# A nanobody against the flagellar chaperone FliS

The starting design is a nanobody modelled against a largely helical face of FliS, a flagellar secretion chaperone from Spirochaetota. All structures and binding outcomes here are computed, not measured.

Target sequence: MSDAYTQYKETQILTASPAKLLLMLYDGAINAMESALAIMSDKTKYDKVNTHLIKAQDIIGELMSSINFDIKGELPQSLQSLYAYMLKKLMEGNFRKQKEPIQEVLKFMKDLRETWGIAAQQTGNLAPNTNNSQQVSSLNISG

Starting nanobody: DVQLQASGGGSVQAGGSLRLSCVASQNISDFYFVGWYRQVPGSQRERVALIYEDVTVYAGSVEGRFTISRDNAKNSIYLQMNNLKPEDSAVYYCRATRGGHYWGQGTQVTVSS

In silico complex, binder last:
């Protein structure tokens, strides 16, 4: 029936799922930090280091602004504090051109990315789960 | 320095449509995020729609009714608003993000019953 196919296509177009966007943002920030670290020892490339780290900061800021505080419990506030800590460490690392603060943030981001990827895989078999009442969907980046 | 010029607001009856436009003074493709936000007096600005790379995200209250798009050749971001409701009445702001947020001046949308 054409109506079911049409609804399926509209769902696919309209539901860039919160899980997909969340993972893309994490991957973007991770890639930006890795790009910065790769060239950070070269003083002639500090403008490019700055560009990469600002991209990572912009992405983490968007993640932080998208936290769903309607969820009960401490997780939203803890996640907000962690993102704020990451932003602070990236700014310190960029200002001092030190790798260690950036590597610390990168480890947090990779660990969280793995966690969200597992959660999205476990719930992502049910399309669409962007407005899912599960705790995973309430950590999403929907505004 | 980046400037965003928003337009297309106005008054419309419930069920009507409006298309908001936002023209950037620099290449819109250079920004990591582009989006639309709205604000009613006394409330915080809320995100309505956002583009990151090839992905769009909408506030739940507008999903299925609003469509964000961009046209890099025209340095423009659009918000097509269909089936408008009185609760959509607000000042709408475009925003572009790269090394900070750049905001348009806002355009008023008023939806009457």
């Amino acid at each position: 029936m054409s109506d079911a196919y049409t609804q399926y296509k509209e769902t696919q177009i309209l539901t860039a799922s919160p899980a997909k966007l969340l993972l893309m943002l994490y991957d973007g920030a991770i890639n930006a930090m890795e790009s910065a670290l790769a060239i950070m020892s070269d003083k002639t490339k500090y403008d490019k280091v700055n560009t990469h780290l600002i991209k990572a900061q912009d992405i983490i800021g968007e993640l932080m602004s998208s936290i769903n505080f309607d969820i009960k419990g401490e997780l939203p506030q803890s996640l907000q504090s962690l993102y704020a800590y990451m932003l602070k460490k990236l700014m310190e690392g960029n200002f001092r051109k030190q790798k260690e603060p950036i590597q610390e943030v990168l480890k947090f981001m990779k660990d969280l990315r793995e966690t969200w990827g597992i959660a999205a895989q476990q719930t992502g078999n049910l399309a669409p789960n962007t407005n899912n009442s599960q705790q995973v969907s309430s950590l999403n980046i929907s505004g | 320095d980046v400037q965003l010029q928003a337009s297309g607001g106005g008054s419309v009856q419930a069920g009507g449509s409006l298309r908001l436009s936002c023209v950037a003074s620099q290449n819109i493709s250079d920004f990591y995020f582009v989006g639309w936000y709205r604000q009613v007096p006394g409330s915080q600005r809320e995100r309505v729609a956002l583009i990151y790379e090839d992905v769009t995200v909408y506030a739940g209250s507008v999903e299925g009714r609003f469509t964000i798009s961009r046209d890099n050749a025209k340095n423009s971001i659009y918000l097509q608003m269909n089936n408008l409701k009185p609760e959509d009445s607000a000042v709408y702001y475009c925003r572009a993000t790269r090394g900070g947020h750049y905001w348009g001046q806002g355009t008023q949308v008023t939806v009457s019953s």

Numbering runs sequentially along each chain. The binder's CDR2 covers a hydrophobic patch around target L21, M24 and L25, while CDR1, CDR3 and framework R47 face target K55, D58 and E62. Each candidate makes replacements in the parent, the best binder so far.

## L to F at position 50, T to I at position 97

Binder L50 rests against target E62, and T97 against target D58. Is this candidate predicted to bind better, worse or the same?

Far worse. No reliable pose emerges. Added hydrophobic bulk may crowd the acidic patch, though neither replacement can be singled out.

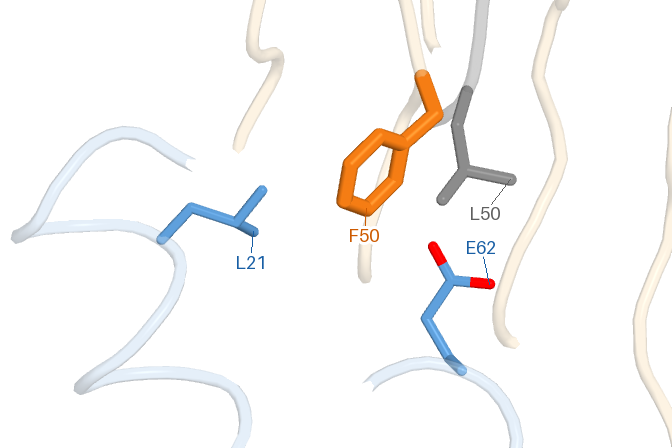
Position 50 changing from L (gray) to F (orange), with target L21 and E62 (blue). Here and below, any dashes link polar atoms that lie close in one sampled model; the description keeps to bonds found in a majority of the models.

## Y to F at position 52, V to A at position 55

In CDR2, Y52 touches target L21, M24 and L25, and V55 touches target A16, L21 and M24. Keep, cut or indifferent?

Keep; predicted binding improves, making this the parent. F52 additionally reaches target I59, while A55 retains only M24. Shedding a hydroxyl and trimming a nearby side chain may seat the ring better in this hydrophobic patch.

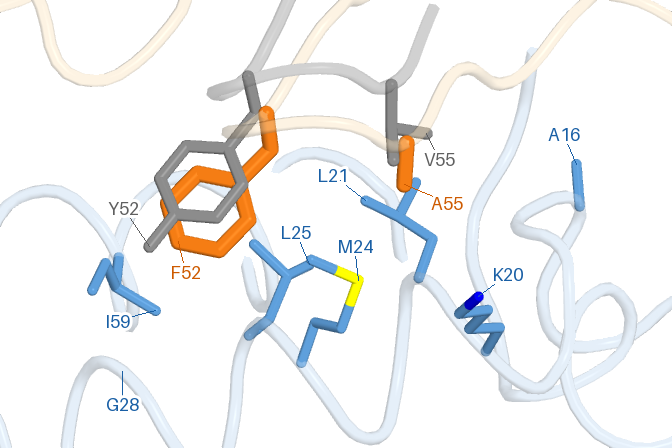
Y to F at 52 and V to A at 55, with target L21, M24, L25 and I59.

## T to A at position 56, V to S at position 57

Binder T56 has no lasting contact, and V57 leans on target L21. Is the pair expected to enhance or reduce affinity?

It is expected to enhance it, and is carried forward. A56 hydrogen-bonds backbone to backbone with target L14 and A16, and S57 still meets L21. Together, the smaller residues may let the target loop approach.

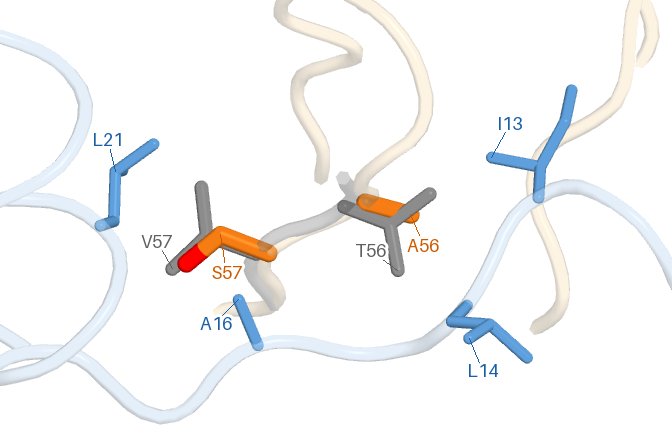
T to A at 56 and V to S at 57, with the old binder overlaid on the new pose beside target L14, A16 and L21.

## T to S at position 97

CDR3's T97 lies against target D58. Is modelled binding preserved, improved or reduced?

Greatly reduced. S97 loses that contact, and binder F33 leaves target L25, although binder Y37 gains a hydrogen bond to target E62. Threonine's methyl probably helps seat CDR3.

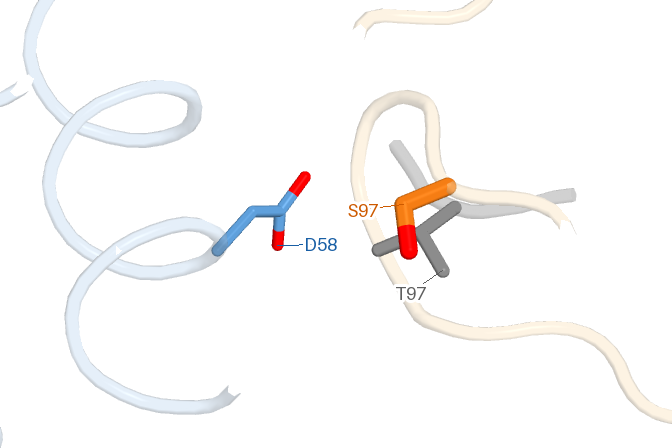
T to S at 97, with target D58.

## R to W at position 95

CDR3's R95 forms a salt bridge with target E62. Does tryptophan make predicted binding better, worse or the same?

Worse. W95 only grazes E62, and binder L50, D54 and T97 lose contacts. A neutral ring presumably cannot replace the charge pairing.

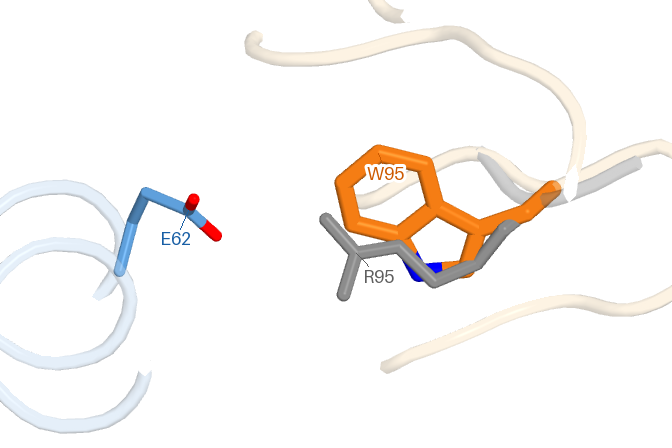
R to W at 95, with target E62.

## Y to E at position 32, E to D at position 53

CDR1's Y32 contacts target K55 and D58; CDR2's E53 brushes target M24 and K55. Is this one to keep, cut or shrug at?

Cut; predicted binding worsens. E32 gains a salt bridge to K55, but D53 no longer reaches that lysine. Placing an acid beside target D58 may outweigh the gain.

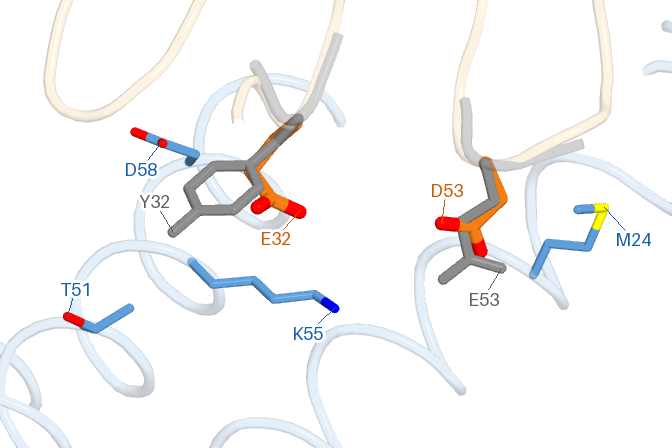
Y to E at 32 and E to D at 53, with target M24, K55 and D58.

## A to F at positions 55 and 56

Binder A55 touches target M24, and A56 bonds to the backbone of target L14 and A16. Should affinity rise or fall?

It is expected to fall sharply. The rings add contacts with A16 and L14, and the backbone bonds at 56 survive, but binder I51, F52 and D54 lose contacts. The bulk likely displaces the rest of CDR2.

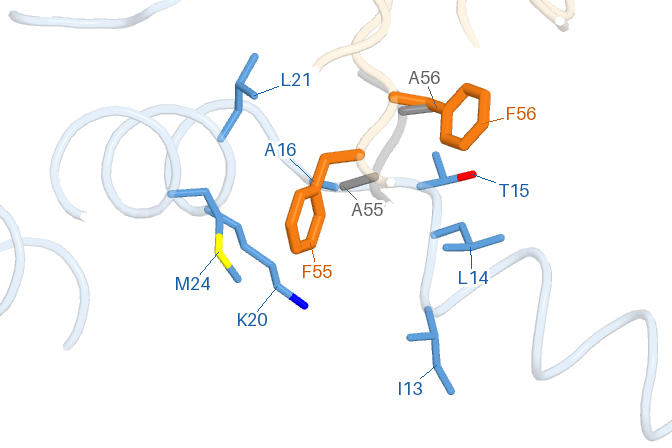
A to F at 55 and 56, with target L14, A16 and M24.

## L to A at position 50

CDR2's L50 sits against target E62. Does alanine preserve, improve or reduce modelled binding?

It greatly reduces it. A50 merely skims target L21, and binder F33 loses target I59. New hydrogen bonds elsewhere apparently cannot make up for the space leucine leaves.

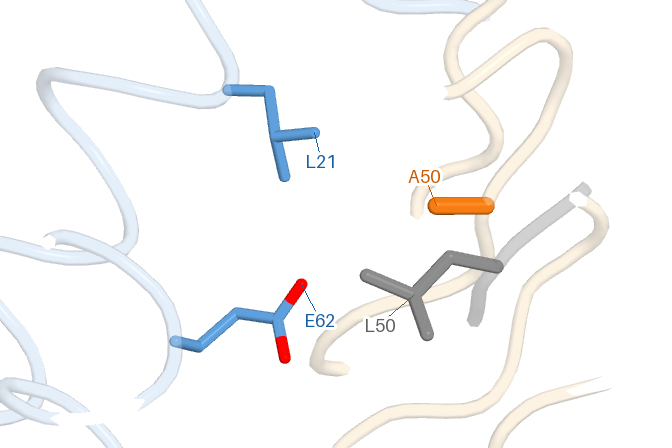
L to A at 50, with target L21 and E62.

## G to V at position 99

The backbone of CDR3's G99 hydrogen-bonds to target D58. Is the prediction for valine better, worse or the same?

Far worse. V99 keeps the bond and reaches target I54, while binder D54 loses its backbone bond to target L14. The contacts hardly explain the drop; the loop may need glycine's flexibility.

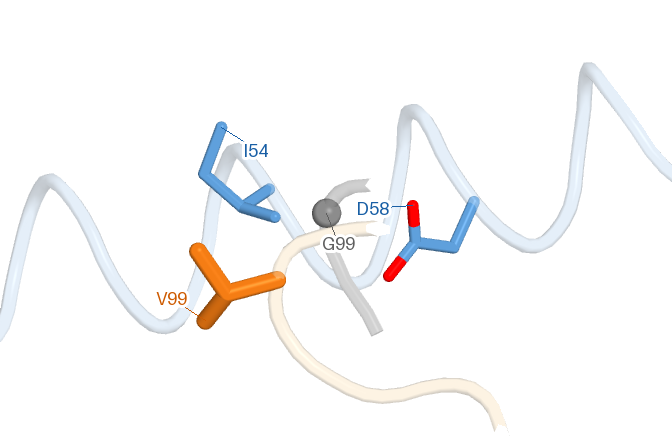
G to V at 99, with target I54 and D58.

## S to G at position 57, R to L at position 95

Binder S57 meets target L21, and R95 pairs with target E62. What is the call: keep, cut or indifferent?

Cut; predicted binding worsens greatly. Both new residues make only glancing contact, and binder R47 loses its hydrogen bond to target S66. The missing salt bridge is a likely cause, though glycine may contribute.

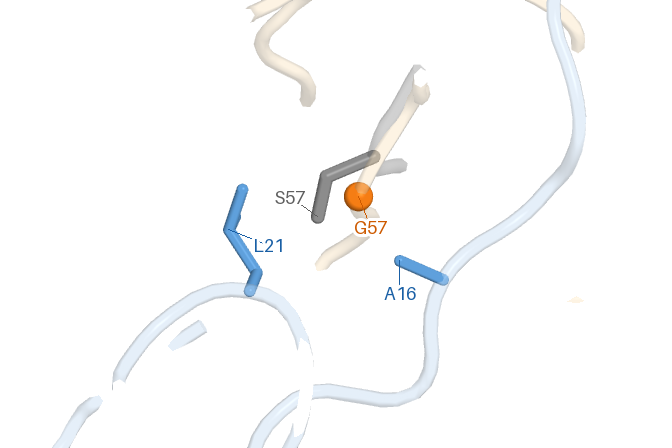
S to G at 57, with target A16 and L21.

## A to H at position 56, R to Y at position 95

Binder A56 bonds to the target loop's backbone, and R95 to target E62. Is this candidate expected to enhance or reduce affinity?

It is expected to reduce it greatly, with no dependable pose. Crowding at the loop, the lost charge, or both could be responsible.

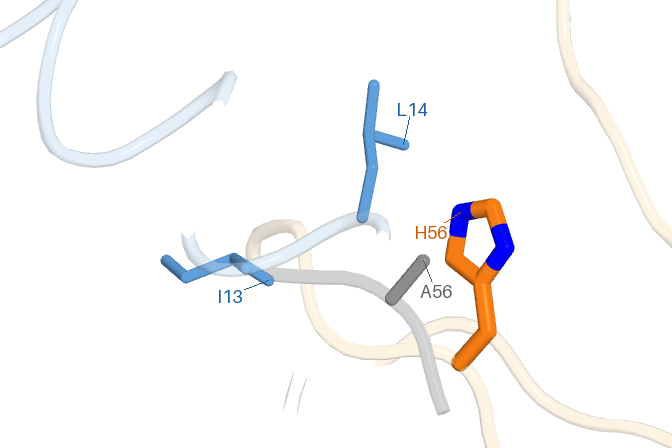
A to H at 56, with target I13 and L14.

## F to V at position 52

Binder F52 nestles against target M24, L25 and I59. Is modelled binding preserved, improved or reduced?

Greatly reduced, and the placement becomes uncertain. Valine is hydrophobic but probably too short to span this patch.

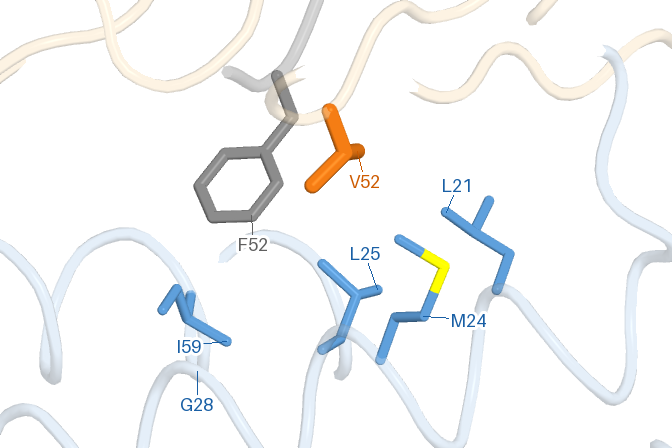
F to V at 52, with target M24, L25 and I59.

## R to Y at position 98

CDR3's R98 lightly touches target T51 and D58. Is tyrosine predicted to be better, worse or the same?

Far worse. Y98 makes the same faint contacts, so these offer no explanation. Arginine's charge may help near D58 from a distance.

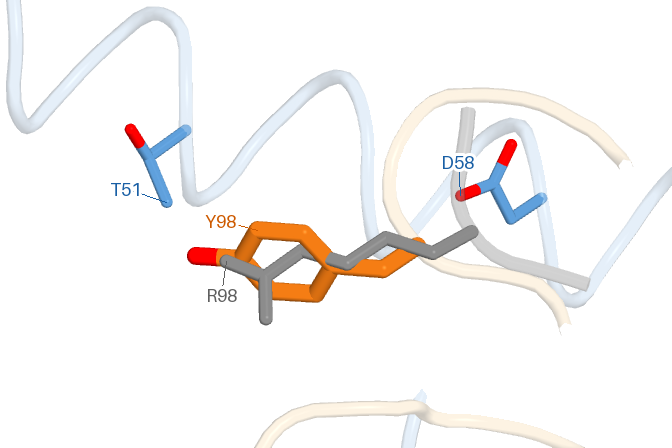
R to Y at 98, with target T51 and D58.

## Y to T at position 32

CDR1's Y32 lies across target K55 and D58. Keep threonine, cut it, or neither?

Keep; predicted binding improves, giving a new parent. T32 hydrogen-bonds to D58 and fits against target I59. Its hydroxyl and methyl seem suited to these acidic and hydrophobic neighbors.

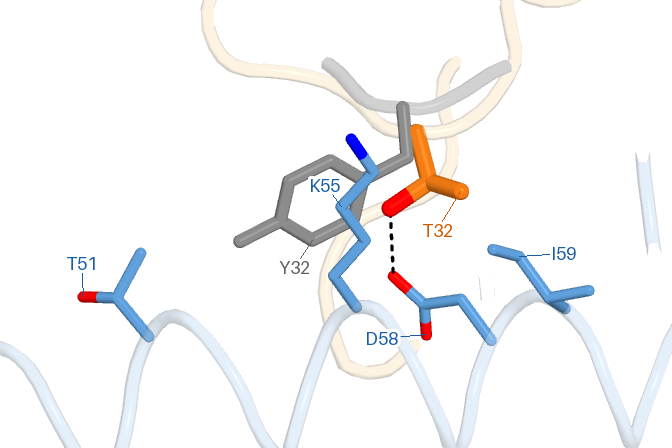
Y to T at 32, with target K55, D58 and I59.

## V to L at position 34

CDR1's V34 makes no persistent target contact. Is leucine expected to enhance or reduce affinity?

Neither; the prediction is about level, and the parent stays. L34 also stays clear of the target. Binder R19 and Y78 leave target E10, and L50 leaves target E62, at little apparent cost.

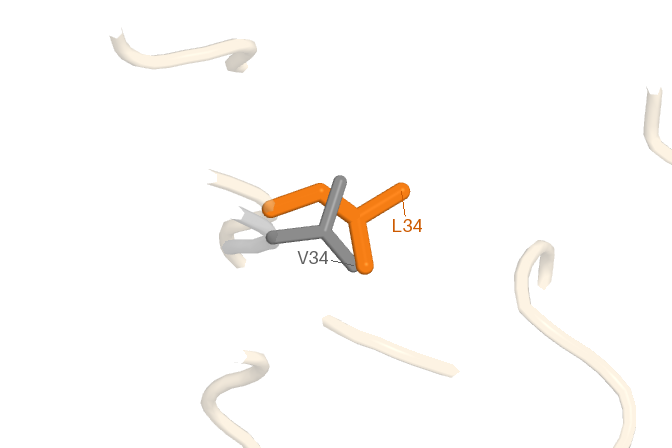
V to L at 34, with no target residue close enough to draw.

## F to L at position 52, D to F at position 54

Binder F52 spans target L21, M24, L25 and I59, while D54 skirts target I13, L14 and M24. Is modelled binding preserved, improved or reduced?

Greatly reduced. F54 makes a backbone bond to L14, but L52 holds only L25. Poorer coverage of the patch is the likely cause, though the pair cannot be separated.

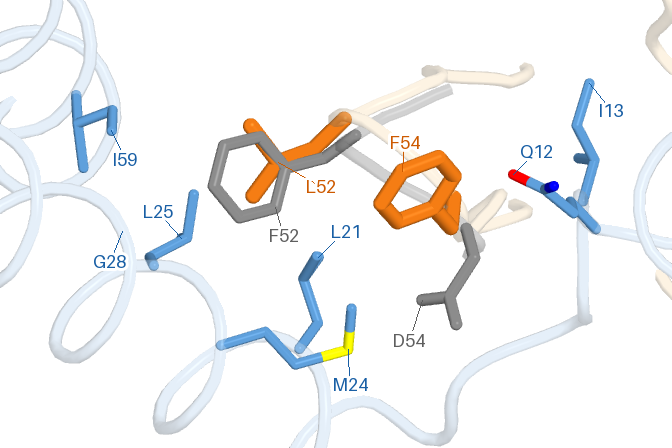
F to L at 52 and D to F at 54, with target I13, L21, M24, L25 and I59.

## The resulting design

The best design carries T32, F52, A55, A56 and S57. It is predicted to bind far better than the start, with a confidently modelled interface.

Final sequence: DVQLQASGGGSVQAGGSLRLSCVASQNISDFTFVGWYRQVPGSQRERVALIFEDAASYAGSVEGRFTISRDNAKNSIYLQMNNLKPEDSAVYYCRATRGGHYWGQGTQVTVSS

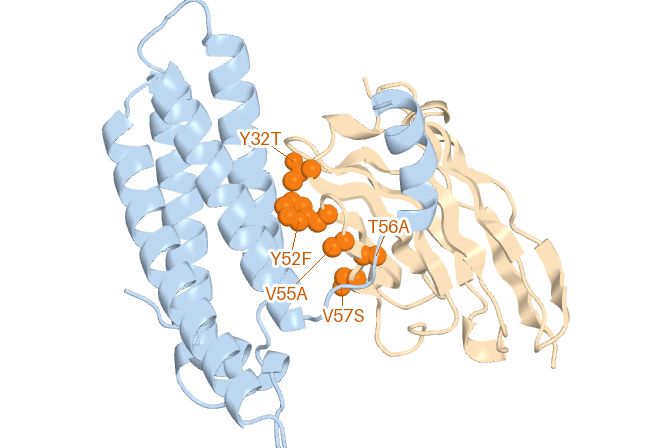
The final complex, with the target pale blue, the binder pale orange and the replaced side chains as orange spheres.

## What FliS wants from a binder

The predictions favor phenylalanine at binder position 52, covering target L21, M24, L25 and I59. Small residues at 55 to 57 appear to suit the neighboring target loop, where position 56 bonds to the backbone of L14 and A16.

At target E62, they favor arginine at 95 and leucine at 50, alongside the untested R47 and F33. Around target D58, they favor threonines at 32 and 97, arginine at 98 and glycine at 99. Binder E53 pairs with target K55.

They argue against shrinking 50, 52 or 97, losing either CDR3 arginine, or adding a branched side chain at 99. On evidence from paired replacements, they also disfavor rings at 55 and 56 and an acid at 32.